Interviewer: The target is a tail assembly chaperone protein from Caudoviricetes: MQEQKVVTIKGKDYTVQFPNVGQYYQIEVNKQRLSGGYYNTLLQNPTVSASNALDAIDIEATLSVICPQLLRDLKVGSLSELGLQDFQELRKIYLEQIFPFLKEGYDLLKS

The starting antibody Fv, numbered sequentially along each chain, is: VH: QVQLVQSGGGLVKPGGSLRLSCAASGFTFSDYRMSWIRQAPGKGLEWVSDINRDGSRTEYADFVKGRLTISRDNVKNSMYLHMNSLRVEDTAVYYCARNNAAFDVWGQGTLVTVSA VL: EIVMTQSPGTLSLSPGETATLSCRASQMVRLMLVAWYQQRRGQAPRLLIYGNHMRYTDTPDRFRGSGSGTDFILTISRLEPEDFAVYYCQYSFSAPYTFGQGTKLEIK

The predicted pose of the binder on its target:
Amino acid sequence: MQEQKVVTIKGKDYTVQFPNVGQYYQIEVNKQRLSGGYYNTLLQNPTVSASNALDAIDIEATLSVICPQLLRDLKVGSLSELGLQDFQELRKIYLEQIFPFLKEGYDLLKS
Amino acid sequence: QVQLVQSGGGLVKPGGSLRLSCAASGFTFSDYRMSWIRQAPGKGLEWVSDINRDGSRTEYADFVKGRLTISRDNVKNSMYLHMNSLRVEDTAVYYCARNNAAFDVWGQGTLVTVSA
Amino acid sequence: EIVMTQSPGTLSLSPGETATLSCRASQMVRLMLVAWYQQRRGQAPRLLIYGNHMRYTDTPDRFRGSGSGTDFILTISRLEPEDFAVYYCQYSFSAPYTFGQGTKLEIK
């Protein structure tokens, strides 16, 4: 049984899925695809640019699996097409409303 | 109005036990992780423990494992810290906090004094 | 366990000046989930900044978070009398949610 949560963003409701095992695997595959295979290299080089790139990659990889409707409503082919201000607004929404829900999965995978 | 109201605390002798309470209002309590943070007199903030939304998983700082137990009751919108085998060095103000992207809502603090 | 190291321990400035407070993490912080808290004397801490640079509700825009990776900075421009307090940075990604030891900002 897959848990889910409804979040309201600018007056519109979105259903966010709590990832199952297959969805966690897909998120990890997406991170490698979106980074062009450089994900681990970016992790090892903590510059401002690398950190921002990892944030964008993490958010897109995750939302494409657990809340694809939110990405579709942004009307871009990738988060890399967003203006910087729009990306920071999305990051705020992600950190406030979506990431806390996902912490449960990260804790389970840690143990 | 989003609020955390704490109760419990007080003076206890070394080896004693105490239960701290934290009551939530103004938000859906069962949607959030919760933490305890403490502050010894004149010292900095120290994270103590965290509990997930349904209470099925808990985390503890290394210094308190085995002596303190965090729990929650989502029907009563309350979180607890059960403190056993208390030591003088556990003397501190204990804060409850809502764990979101950060600790965004804090209780008012409850003083625990452990003294012979 | 990630260690958060703050500097300086104490910073003495006058109102109107700009404060720069440093926080170094012992390893890279994912999603830049570093938070900053203000604690005025006799009060509970309050959240100022989360996600390194996102201001929490009611945080004045003179408070700015910056940095990345392992090095994070809180900048407080045009210091007001109420800004003289203790500031803590904190690793907020996952347990253990460790705090820095604090920087006291005091009036010169």

Designer: All structures and outcomes here are computed predictions, untested by experiment.

Interviewer: With H: and L: marking the antibody's heavy and light chains, and target residues unprefixed, which way, if any, would L:H53N move binding?

Designer: Upward, by prediction. This CDR-L2 histidine hydrogen-bonds to Q88 and R91, while asparagine keeps only the R91 bond. Elsewhere H:E59 gains a salt bridge with K110, but the local contacts don't explain the improvement. This variant becomes the incumbent, the design to build on and beat.

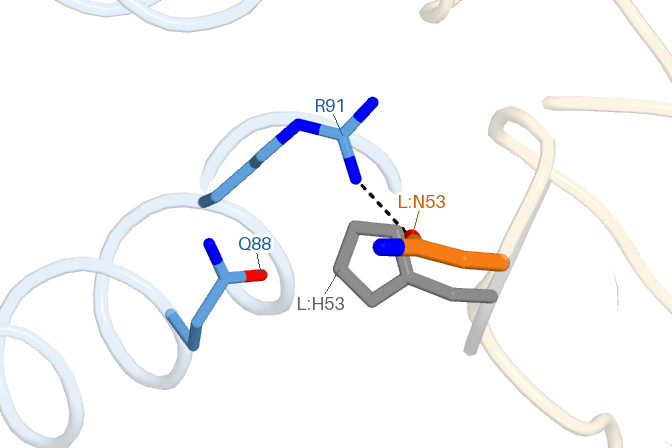
L:H53N beside Q88 and R91, with the old side chain gray, the new one orange and target residues blue. These views use one predicted model apiece and draw its polar contacts as dashes; the text follows the consensus of the predictions, so the two can differ.

Interviewer: Can I order L:F93H without worrying about losing binding?

Designer: Yes, binding is expected to hold steady. In CDR-L3, phenylalanine rests against F99 and Y106. Histidine keeps F99, loses Y106 and hydrogen-bonds to K103 through its backbone, plausibly an even trade. The incumbent stays.

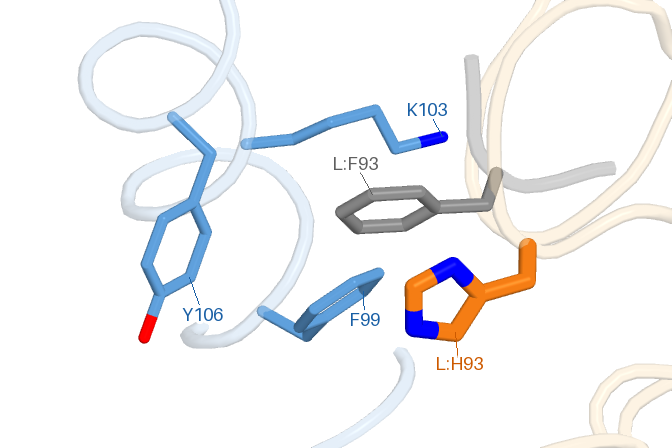
L:F93H with F99, K103 and Y106.

Interviewer: Judge the L:L31F variant: does binding drop?

Designer: Yes, predicted binding drops. This CDR-L1 leucine only grazes D55 and R91, whereas phenylalanine presses against D55, D58, I59, Y94 and L95. However, H:N100 loses its contacts with P100 and K103, and H:E59 its salt bridge. The ring may fit only at the heavy chain's expense.

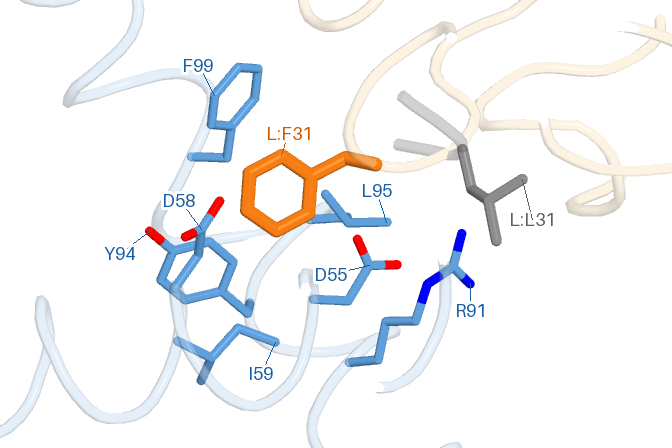
L:L31F among D55, D58, I59, R91, Y94, L95 and F99.

Interviewer: Is H:R57F together with L:F93H an upgrade?

Designer: Yes, a predicted upgrade, and both join the incumbent. In CDR-H2, arginine contacts L108 and hydrogen-bonds to S111 and the D107 backbone; phenylalanine instead lies against D107, K110 and S111. L:H93 again keeps F99 and loses Y106. Since L:F93H alone is neutral, the gain probably comes from H:R57F, alone or through the pairing.

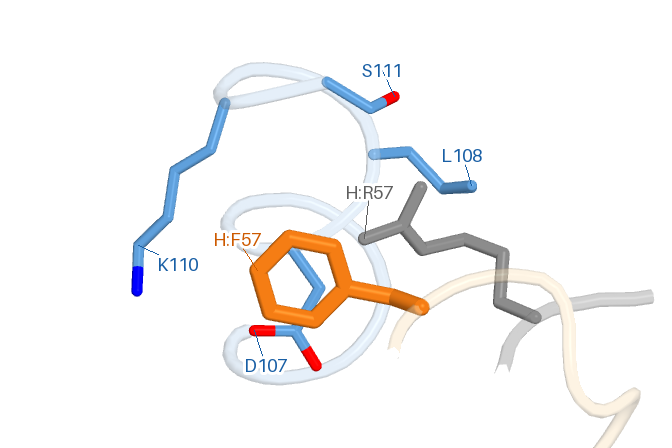
H:R57F with D107, L108, K110 and S111.

Interviewer: In what direction, if any, would H:N52Y move binding?

Designer: Downward, in the model. This CDR-H2 asparagine hydrogen-bonds to E104. Tyrosine leans on E104 and bonds to its backbone, while H:R33 loses its salt bridge to that glutamate. The larger residue may disturb the polar network there, so asparagine stays.

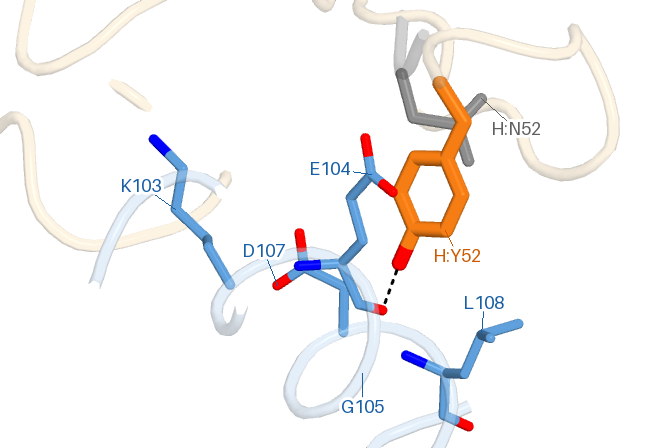
H:N52Y near K103, E104, G105, D107 and L108.

Interviewer: Can I order L:S92A without sacrificing binding?

Designer: Yes, computed binding holds steady. Serine and alanine both merely brush K103 from CDR-L3, which suggests that the hydroxyl contributes little. The incumbent is unchanged this round.

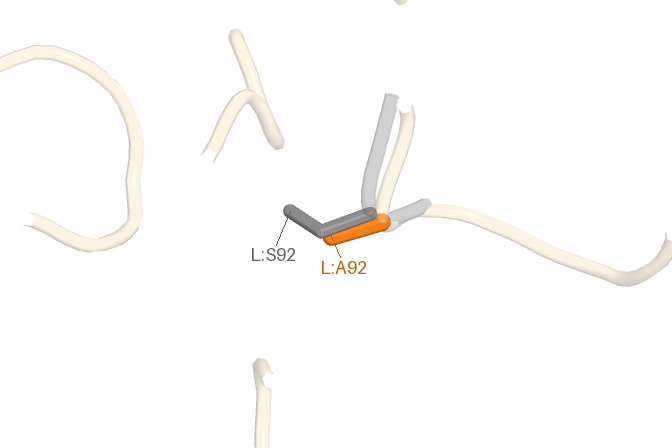
L:S92A, with no target residue close enough to draw.

Interviewer: Judge H:R53E: does binding drop?

Designer: Yes, it is predicted to drop sharply. This CDR-H2 arginine forms salt bridges with E3 and E104. Glutamate forfeits both and puts a negative charge beside E104, which also loses its bridge to H:R33. Repulsion replacing attraction is the likely cause.

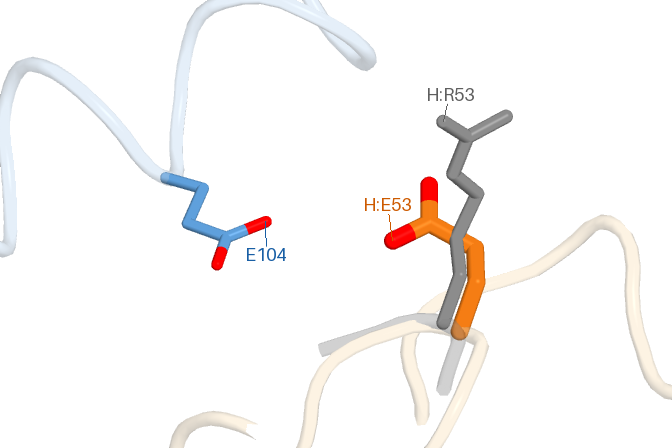
H:R53E beside E104, with the old binder laid onto the new pose.

Interviewer: Is L:R30F an upgrade?

Designer: No, a large predicted downgrade. In the incumbent, this CDR-L1 arginine lies along L43 and L54, bonds to the L54 backbone and forms salt bridges with D55 and D58. Phenylalanine cannot supply those polar interactions and makes only glancing contacts. Nearby L:M28 also loses packing against L43, A50 and L54.

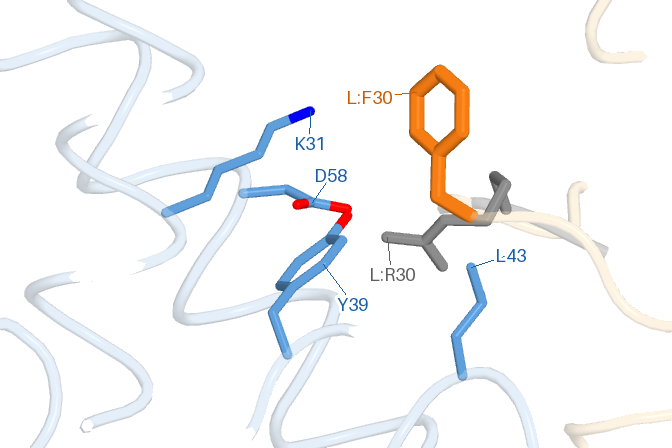
L:R30F with K31, Y39, L43 and D58, the old binder overlaid on the new pose.

Interviewer: Which way, if any, would L:V29L move binding?

Designer: Downward, by prediction. Valine has no consistent target contact, and leucine just skims L43. Its CDR-L1 neighbors change more: L:M28 loses A50 and L54, and L:R30 gains Y39 but loses its D58 salt bridge. Valine may help shape the loop, and it stays.

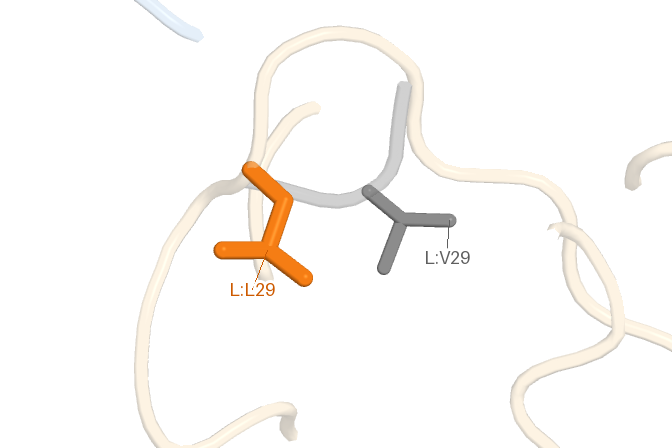
L:V29L with the old binder overlaid on the new pose and no target residue close enough to draw.

Interviewer: Can I order L:M32K without worrying about binding?

Designer: Yes, binding is expected to improve. Methionine here in CDR-L1 hardly reaches N52, D55 and R91. Lysine hydrogen-bonds to S51 and N52 and forms a salt bridge with D55, so its charged tip seems to suit this polar stretch of helix. The substitution joins the incumbent.

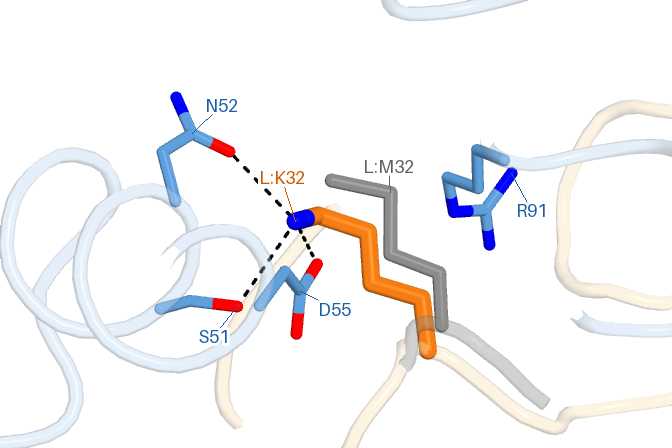
L:M32K with S51, N52, D55 and R91.

Interviewer: Judge the H:R53Q variant: does binding drop?

Designer: Yes, modelled binding drops. Glutamine gives up arginine's salt bridges to E3 and E104, leaving faint contact with P100 and E104. A neutral replacement also falls short, then, suggesting that the positive charge itself matters.

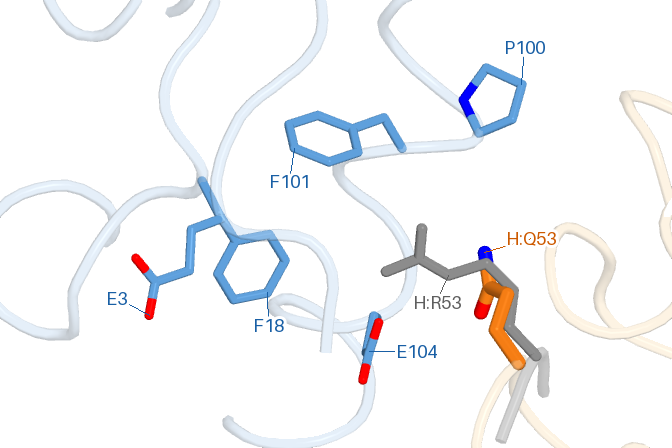
H:R53Q with E3, F18, P100, F101 and E104.

Interviewer: Is L:G51D an upgrade?

Designer: No, a computed downgrade. This CDR-L2 glycine hydrogen-bonds to R91 through its backbone. Aspartate loses that bond, forms no salt bridge in return and scarcely meets L95. There may be little room for a side chain.

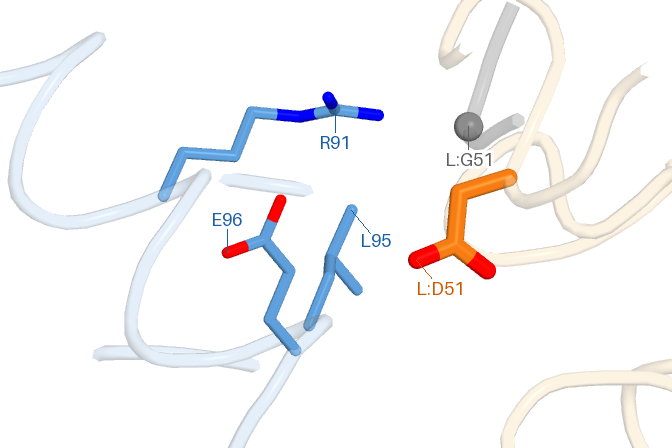
L:G51D with R91, L95 and E96.

Interviewer: In what direction, if any, would L:G51E move binding?

Designer: Steeply downward, the model says. The R91 bond goes again, glutamate sits near the similarly charged E96, and L:Y50 loses its hydrogen bonds to K92 and E96. Both replacements are acidic, so I can't separate size from charge. Glycine stays.

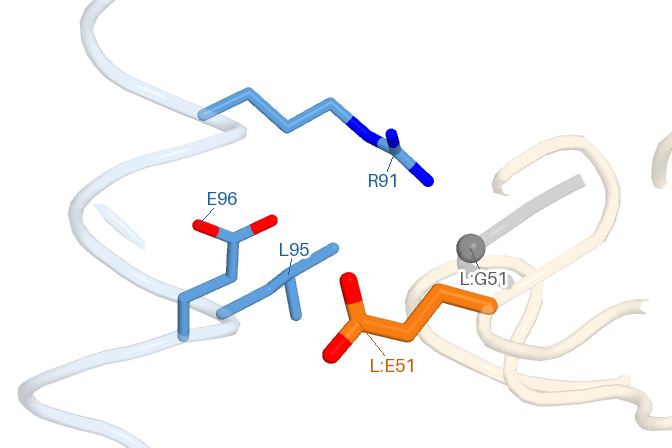
L:G51E with R91, L95 and E96.

Interviewer: Can I order L:H93Y without losing binding?

Designer: Yes, predicted binding holds steady. Tyrosine reproduces histidine's packing against F99 and its backbone bond to K103. The position appears to accept various aromatic rings, and the incumbent keeps histidine.

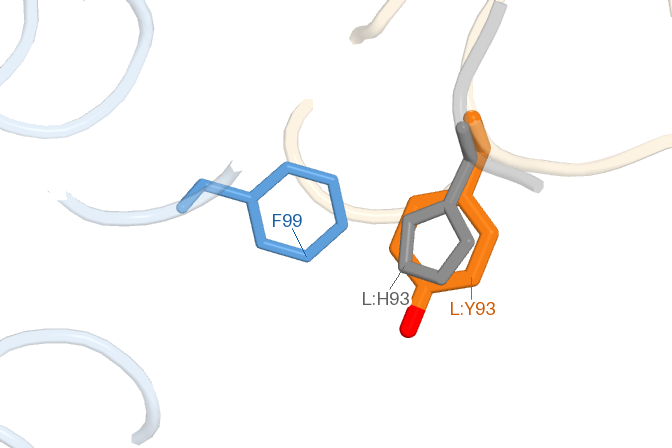
L:H93Y beside F99.

Interviewer: Judge L:L31I: does binding drop?

Designer: Yes, the predicted drop is large. By this round, leucine nestles against D55, Y94, L95 and F99, with its backbone hydrogen-bonded to D55 and R91. Isoleucine retains only a light touch on D55. Branching closer to the backbone may spoil the fit; together with L:L31F, this suggests that shape matters beyond hydrophobicity.

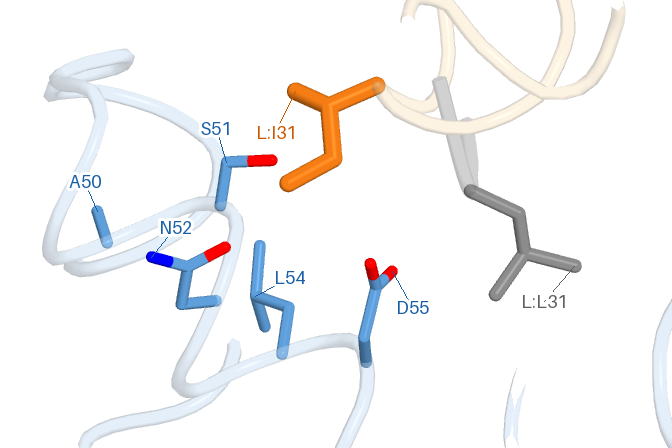
L:L31I with A50, S51, N52, L54 and D55, the old binder overlaid on the new pose.

Interviewer: Is L:K32Y an upgrade?

Designer: No, a large downgrade in the model. Tyrosine rests against S51 but loses lysine's hydrogen bonds to S51 and N52 and its D55 salt bridge. Like methionine, it lacks the positive charge this site seems to prefer.

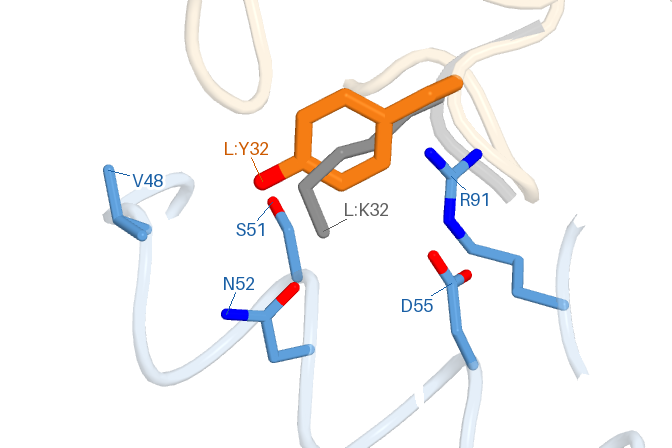
L:K32Y with V48, S51, N52, D55 and R91.

Interviewer: Which design comes out best overall?

Designer: The one carrying H:R57F, L:M32K, L:H53N and L:F93H. It is predicted to bind far better than the start, with a confidently modelled interface: VH: QVQLVQSGGGLVKPGGSLRLSCAASGFTFSDYRMSWIRQAPGKGLEWVSDINRDGSFTEYADFVKGRLTISRDNVKNSMYLHMNSLRVEDTAVYYCARNNAAFDVWGQGTLVTVSA VL: EIVMTQSPGTLSLSPGETATLSCRASQMVRLKLVAWYQQRRGQAPRLLIYGNNMRYTDTPDRFRGSGSGTDFILTISRLEPEDFAVYYCQYSHSAPYTFGQGTKLEIK

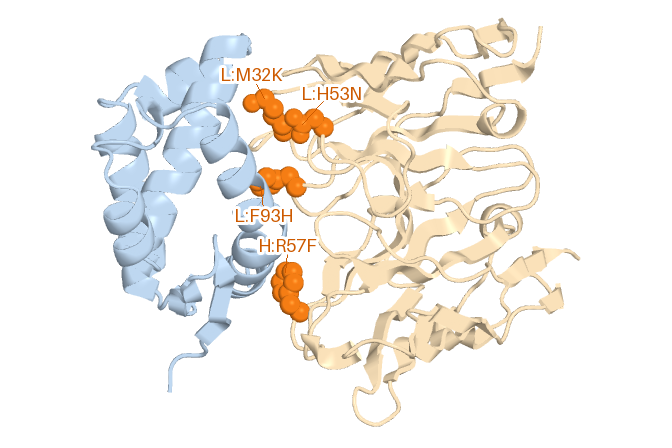
The whole final complex, with the target pale blue, the binder pale orange and side chains that differ from the start as orange spheres.

Interviewer: What does this target want from a binder?

Designer: The predictions favor positive side chains facing its acidic patches: H:R53 at E3 and E104, H:R33 at E104 and D107, and L:K32 at D55. They also favor keeping L:R30, although its salt bridges are absent from the final model.

For packing, they favor leucine at L:31 against Y94, L95 and F99, and probably phenylalanine at H:57 near the target's C-terminus. L:M28 and L:L33 add hydrophobic contact, though neither is varied, and phenylalanine, histidine and tyrosine serve about equally at L:93. Compact residues are preferred at L:G51 and L:N53 beside R91, and at H:N52 beside E104.

The predictions argue against removing the charges at H:53, L:30 or L:32, putting acids at L:51, reshaping L:L31, or enlarging L:V29 or H:N52. Extra contact at one position can come with losses elsewhere in the interface.